Designing a small helical binder for a bacterial acetyltransferase

How does a helix grip a surface that is partly oily, partly charged and partly bare backbone? That is the problem at this site on the ribosomal protein S18-alanine N-acetyltransferase from Acetobacteraceae. A binder must cover the nonpolar parts while leaving the polar groups with either a partner or access to water. The structures and binding effects described here all come from computation, and none is an experimental measurement.

The target sequence: MRVWPVDAVGPEAARALSDLHEACFPSGEAWSAPNIRNLLAMPGCCAWVVATHDGLAGLVIARKALDEAEILTLCVAPDYRRRGVAQSLLKRMSESMKHAKVEKIFLEVRADNAAARTLYTSAGYSRCGFRANYYSDGSNAIVMCANLSDSL

The starting design, an 84-residue minibinder: GRRESTREISRRVARRLIAFFRSQGLDDPEFEAELRDVIESAEEFDEELLDRIRDVLSEFVPDEEEFNALFILMKLKLADLRSQ

Folding the sequences together gives this model.
């Protein structure tokens, strides 16, 4: 599926992004429309979506700082899972980051989230760190990284 | 503050939607001229306007998957513009 860049958004587009995020994450972990709108207005913040006749099907938000970038969220609507949407989002985001001279992309993922870890591993990310008791409920995080620059 | 006239609103919306489509890689002058004409001749931002925009977009975006995505993204942009 084709991936589309998203610029700074107003209240209605932010609500649509928030609704998608709420469909993907447990109550209390989903991001509000105002928070998404503020985030997308910040320097270095980039977003991409997949859209269908049904609406927004996938979202990735990342933030670039100098030669590094962090994936802040990646979500795919339940009805569109296992259709390559997450892989397409990651690929397009990575291409954009490489064009912007980013050398390394990283993220944190819950250590017990095997599905997300498998997704990122298949996308070329590998474990590069660990953060004990990182989440408010005491859960651990794994730091995963991908290098965009050529070795040597 | 000062109210925008219907003509001023239509011109702003046309300008902003043309910019949106350019940002998504659709910057064909014929498309832009037809889209501008449709929006600036509208008296209301209703379903008839959406149908006319759909018709223009379908003429210039023959791929159904790309058309559906662009139309959804345009509707979100238009909703934001109308909430201003």
């Amino acid at each position: 599926m084709r991936v589309w860049p998203v610029d700074a958004v107003g209240p209605e587009a932010a609500r649509a992004l928030s609704d998608l995020h709420e469909a993907c994450f447990p109550s209390g972990e989903a991001w509000s429309a105002p928070n998404i709108r503020n985030l997308l207005a910040m320097p270095g913040c980039c977003a991409w979506v997949v859209a269908t006749h049904d609406g927004l099907a996938g979202l990735v938000i990342a933030r670039k700082a100098l030669d590094e970038a962090e994936i802040l969220t990646l979500c795919v609507a339940p009805d569109y899972r296992r259709r390559g949407v997450a892989q397409s989002l990651l690929k397009r985001m990575s291409e954009s980051m490489k064009h912007a001279k980013v050398e390394k992309i990283f993220l944190e993922v819950r250590a017990d989230n095997a599905a997300a870890r498998t997704l990122y591993t298949s996308a070329g990310y590998s474990r590069c760190g660990f953060r004990a008791n990182y989440y408010s409920d005491g859960s651990n995080a794994i730091v995963m990284c991908a290098n965009l620059s050529d070795s040597l | 503050g000062r109210r925008e006239s219907t003509r001023e609103i239509s011109r702003r919306v046309a300008r902003r939607l043309i910019a949106f489509f350019r940002s998504q890689g659709l910057d064909d002058p014929e498309f832009e001229a037809e889209l501008r004409d449709v929006i600036e001749s509208a008296e209301e931002f209703d379903e008839e306007l959406l149908d006319r925009i759909r018709d223009v977009l379908s003429e210039f975006v023959p791929d159904e998957e790309e058309f559906n995505a662009l139309f959804i993204l345009m509707k979100l942009k238009l909703a934001d513009l109308r909430s201003q």

The target offers a strand surface containing W4, P5, V49 and A51, a helix carrying E12, A13 and A16, and loops that contribute R2, D7, G10, H53, G55 and L56. The binder meets it mainly with its fourth helix, from E66 to D80, while Q24 reaches over from its first. Each mutant is made from the current lead, initially the starting design, and compared with it. All mutations are in the binder.

1. L76M ranks lower than the starting design. The binder's L76, in helix 4, rests against target A16 and L56. Methionine keeps both and reaches target A13, which binder D80 now also lies against. More contact does not make a better design here. Branched leucine may fill the space with less loss of freedom than flexible methionine, though the contacts alone do not explain the drop.

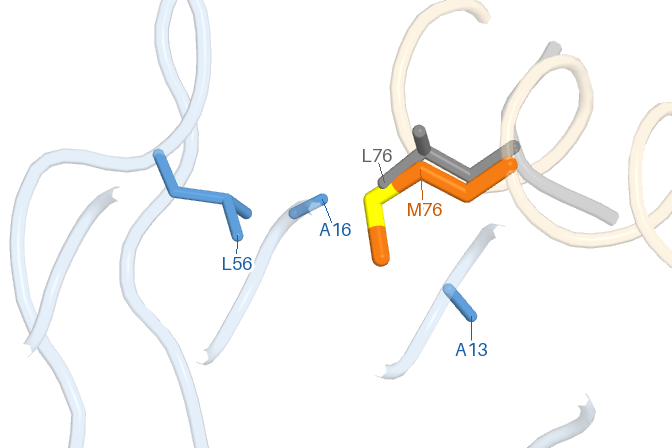
L76M beside target A13, A16 and L56, with the old side chain in gray, the new one in orange and target residues in blue. Here and below, any dashes link polar atoms that lie close in one sampled model; a bond that most other predictions lack is treated as absent in the text.

2. Q24Y/A79M is predicted to impair binding severely. In the lead, Q24 lies against target W4 and P5 and hydrogen bonds to the P5 backbone, while A79 sits against target E12 at the other end of the interface. The mutant has no reliable bound structure from which to read new contacts. Both replacements add bulk, and either or both could be responsible.

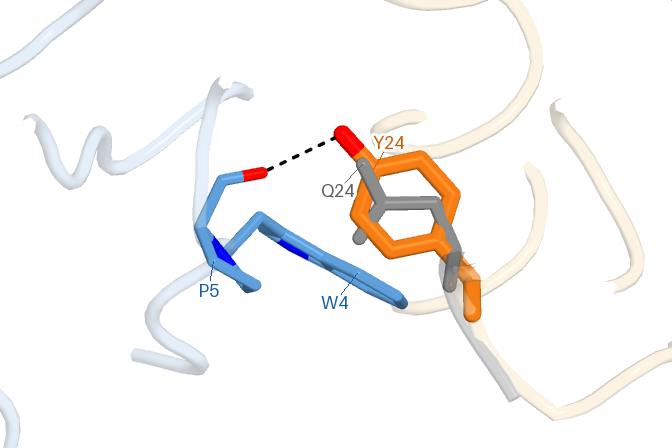
Q24Y with target W4 and P5.

3. Q24E/E66L ranks far lower. Binder E66 normally forms a salt bridge with target R2 and leans on W4, and leucine cannot supply that charge. Glutamate at 24 keeps glutamine's shape but puts a charge beside nonpolar rings and loses the amide's ability to donate a hydrogen bond. Either could be costly, but the model cannot place this mutant with any certainty, and the effects cannot be separated.

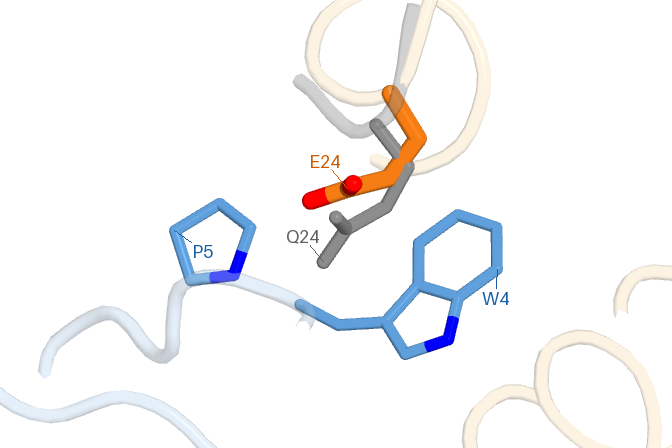
Q24E near target W4 and P5, with the mutant overlaid on the earlier design's pose.

4. Q24I leaves the ranking about where it was. Isoleucine still touches target W4 but gives up P5 and its backbone hydrogen bond. Elsewhere, binder E66 loses its close packing with target R2, and binder I72 no longer meets H53. The hydrogen bond therefore looks dispensable, perhaps because a nonpolar side chain against tryptophan compensates. Q24 stays.

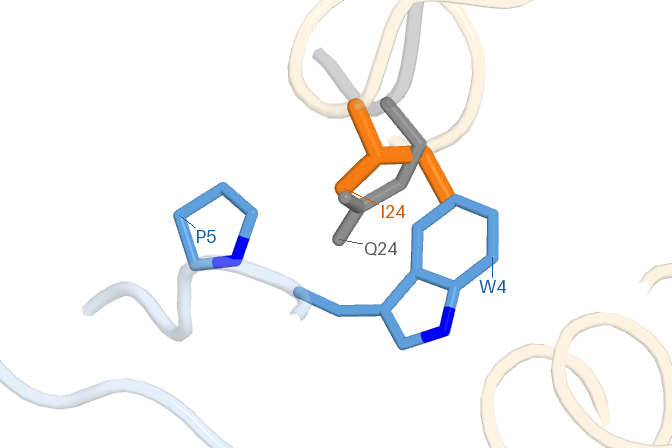
Q24I with target W4 and P5.

5. E59R/I72V ranks higher and becomes the current lead. Position 59, in helix 3, has no lasting contact with the target as either residue. At 72, isoleucine lies against target H53 and G55, and the shorter valine touches only G55 in this model. A smaller side chain might sit more easily against that loop, or the charge reversal might help indirectly. Neither mutation is tested alone, so the credit is shared.

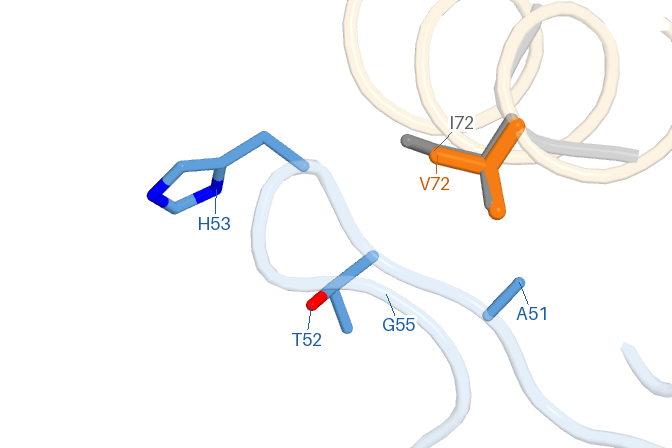
I72V beside target A51, T52, H53 and G55.

6. With A79D, the ranking falls sharply. Alanine's methyl group sits against target E12, and aspartate would bring a larger, negatively charged group up to that acidic side chain. No dependable complex emerges. Crowding is a plausible cause, with charge repulsion possibly adding to it.

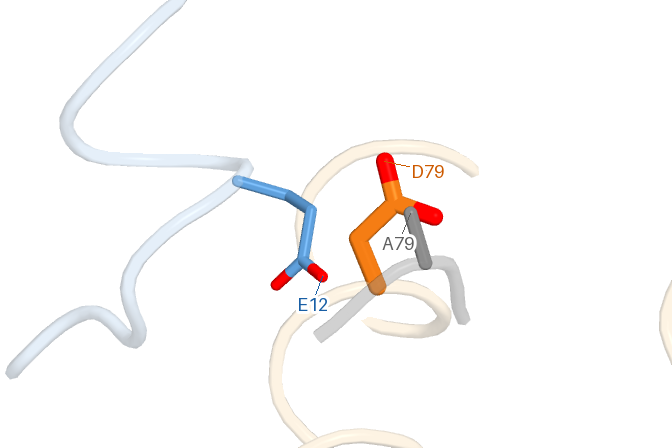
A79D next to target E12.

7. S83M makes no appreciable difference to predicted binding. Serine, near the end of helix 4, only grazes target P11, and methionine only grazes E12. A nonpolar side chain probably has too little to bury at this fringe, and the lead keeps S83.

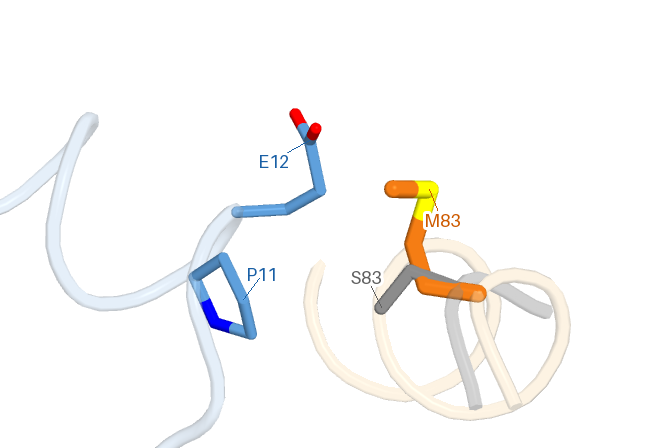
S83M with target P11 and E12.

8. V72L/L73M drops far below the current lead. Binder V72 rests on target G55, and L73 covers W4 and A51 in the middle of the site. Both replacements remain hydrophobic, yet the binding mode becomes uncertain. This suggests that shape matters as well as oiliness in this stretch, without showing which position objects.

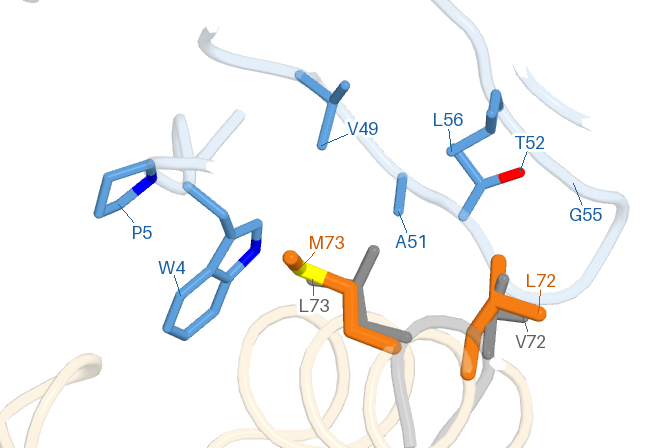
V72L/L73M among target W4, P5, V49, A51, T52, G55 and L56.

9. L76K/D80N is predicted to weaken binding greatly. Lysine puts a charge where leucine meets target A16 and L56. Binder D80 hydrogen bonds to the backbone of target G10, E12 and A13, at the start of a helix, where exposed NH groups typically welcome a carboxylate. Neutral asparagine would be a poorer partner for them. Both explanations are inferences, since the mutations come together and yield no trustworthy bound model.

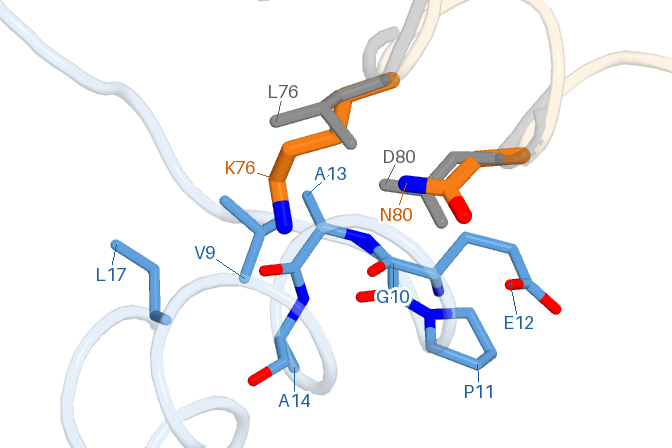
L76K/D80N overlaid on the earlier design's pose, with target V9, G10, P11, E12, A13, A14 and L17.

10. A69K ranks much lower. The binder's A69 tucks against target W4 and A51, where a methyl group lets the helix come close to the strands. With lysine, the model no longer settles on a convincing complex. The likeliest reading is too little room for a long side chain, whose charge would also be unwelcome near target R2.

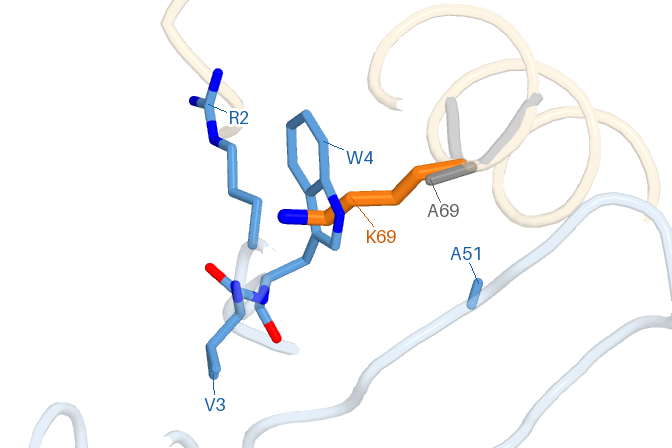
A69K overlaid on the earlier design's pose, with target R2, V3, W4 and A51.

11. E66D is predicted to improve binding substantially, and this mutant takes over as the current lead. In the previous lead, E66 lies along target R2 and forms a salt bridge with it, but no longer touches W4. Aspartate keeps the salt bridge and sits against W4. Being one methylene shorter, it may hold the same charge pair with less flexibility and allow a closer approach to the tryptophan. As a lone mutation, it earns the credit for the gain.

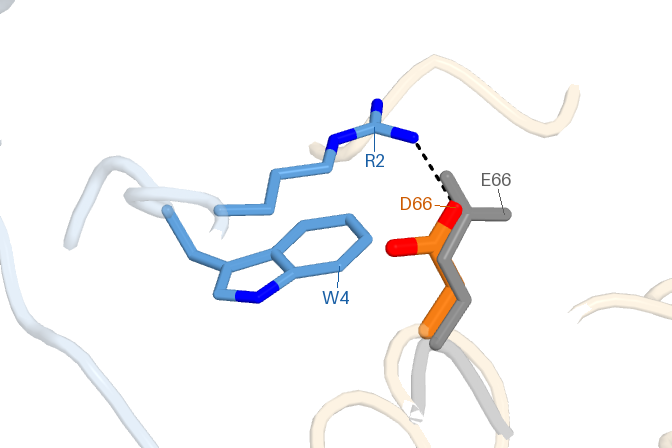
E66D with target R2 and W4.

12. T6P ranks about level with the lead. This position lies early in helix 1, and neither residue makes a persistent contact with the target. Proline usually disrupts helices but is often tolerated in the first turn, which may explain the indifference. T6 is retained.

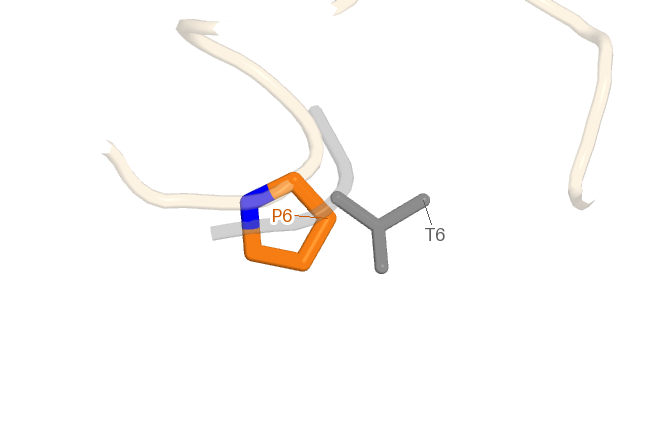
T6P, with no target residue close enough to be drawn.

13. For N68S/A69V, the prediction is a large loss of binding. Binder N68 lies against target H53, which the shorter serine may not reach. Valine adds branching where A69 fits against target W4 and A51. The mutant's position on the target is unresolved. Crowding at 69 would agree with the lysine result, but a contribution from N68S cannot be excluded.

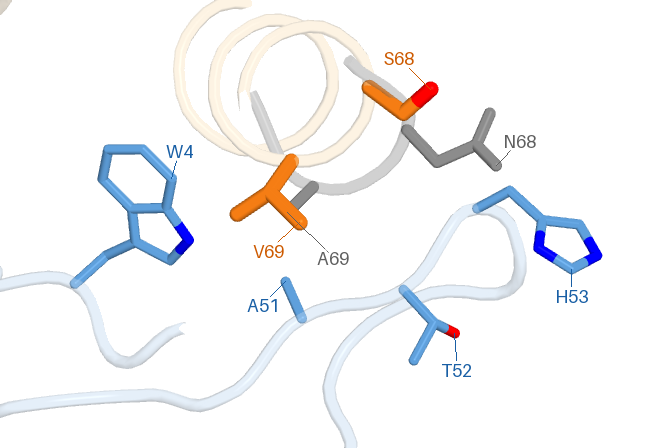
N68S/A69V with target W4, A51, T52 and H53.

14. A79F ranks far lower. Phenylalanine still touches target E12, as alanine does, but farther along the helix, binder L73 loses its hold on target V49 and A51. The ring seems to prop the helix away from the strands. Since aspartate also fares badly here, limited room is a better common explanation than charge alone.

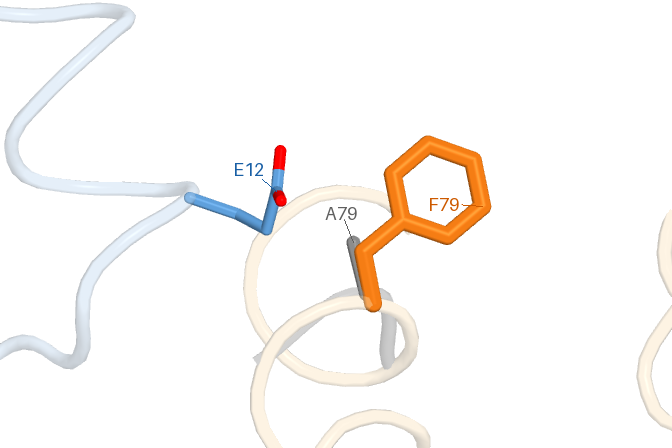
A79F next to target E12.

15. S5T/V72M leaves predicted binding essentially unchanged. Position 5 is in a binder loop and does not engage the target in either form. Methionine at 72 rests on target G55 just as valine does. Position 72 thus appears able to take a longer side chain, which casts some suspicion on L73M in mutant 8, although leucine at 72 is never tested alone. Neither mutation is kept.

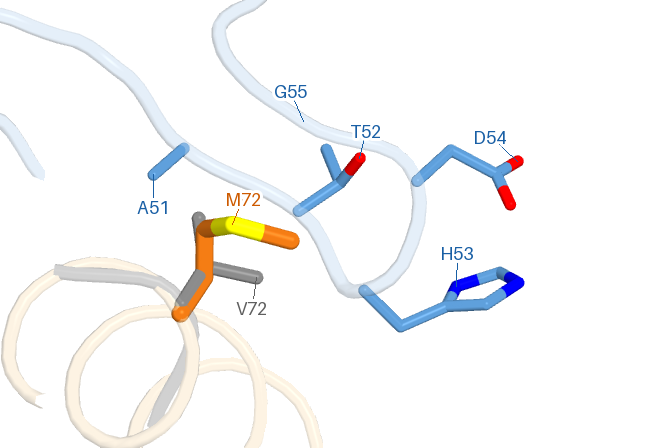
V72M beside target A51, T52, H53, D54 and G55.

16. S23K/L73F sends the ranking steeply down. Binder S23, in helix 1, only brushes target P5, whereas L73 nestles among target W4, V49 and A51. No credible bound arrangement is found for the mutant. A rigid aromatic ring in the space that leucine fills is the more obvious suspect, but the lysine's part is unknown.

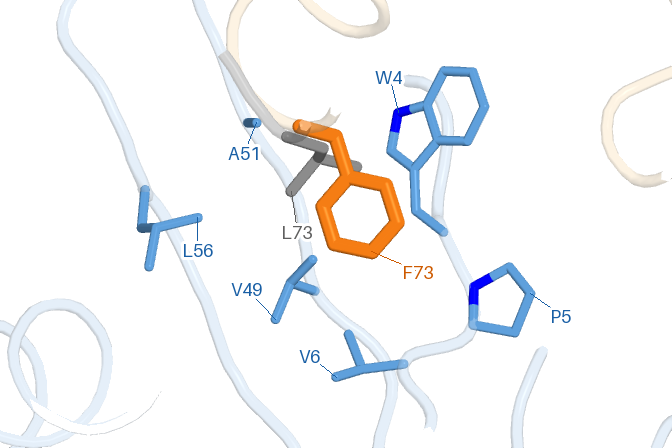
L73F among target W4, P5, V6, V49, A51 and L56.

17. S23R/Q84E ranks higher, making it the current lead. Where serine hardly reaches target P5, arginine lies against P5 and D7 and forms a salt bridge with D7. It also comes near target R92, a like charge that may offset some of the benefit. Position 84, the binder's last residue, stays clear of the target before and after. The new salt bridge is a likely source of the gain, though Q84E may contribute.

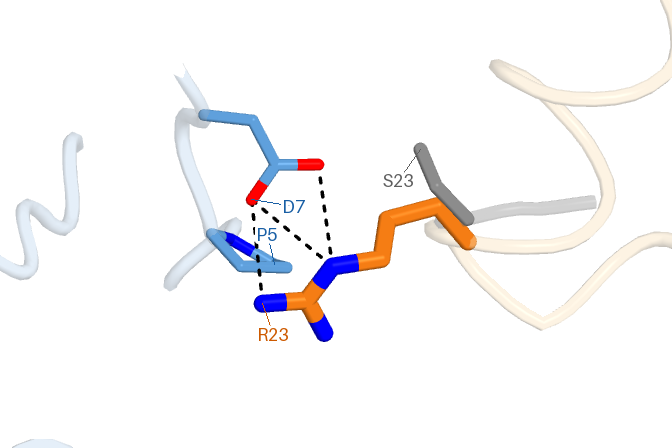
S23R with target P5 and D7.

18. L70E/A79I is predicted to impair binding heavily and is not carried forward. Binder L70 helps cover target W4, and glutamate would replace that nonpolar cover with a charge. Isoleucine again enlarges position 79, opposite target E12. The model gives no firm placement, and because other substitutions at 79 do so poorly alone, this mutant says little about L70E itself.

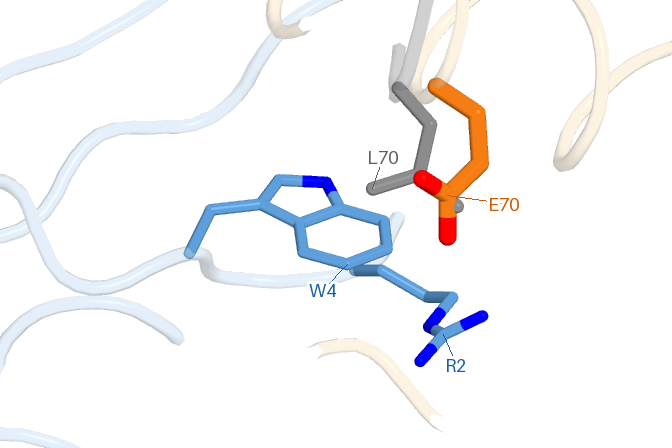
L70E with target R2 and W4.

The best design overall is mutant 17, which carries S23R/E59R/E66D/I72V/Q84E. It ranks far higher than the starting design, and its interface is predicted with confidence.

Its sequence: GRRESTREISRRVARRLIAFFRRQGLDDPEFEAELRDVIESAEEFDEELLDRIRDVLSRFVPDEEDFNALFVLMKLKLADLRSE

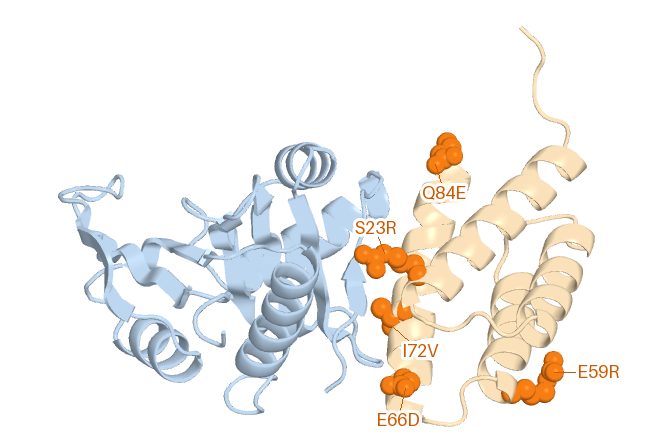
The whole final complex, with the target in pale blue, the binder in pale orange and side chains that differ from the start as orange spheres.

What the predictions favor against this target is a close-fitting helix with a nonpolar middle and an acidic residue toward each end. In the final model, binder A69, L70 and L73 surround target W4, with A69 and L73 also meeting A51 and L73 reaching V49. Binder L76 covers target A13, A16 and L56. Alanine is preferred at 69 and 79, and leucine at 76. Leucine is also the safest choice at 70 and 73, although those positions are only changed in pairs. Binder N68 and V72 lie along the target's H53 loop, and 72 appears to accept several nonpolar shapes.

Among the polar contacts, the clearest preference is for aspartate over glutamate at 66, paired with target R2. Binder D80 is worth keeping against the backbone of target G10, E12 and A13, though its role is not isolated. From helix 1, arginine at 23 reaches target D7 in the best design, and 24 can meet W4 with either glutamine or isoleucine.

The changes to avoid are larger side chains at 69 and 79 and, more tentatively, new charges on the nonpolar face, reshaping L73, or removing the acids at 66 and 80. Extra contacts alone are a poor guide, since the models favor side chains that fit the available space and appear to let the helix stay close.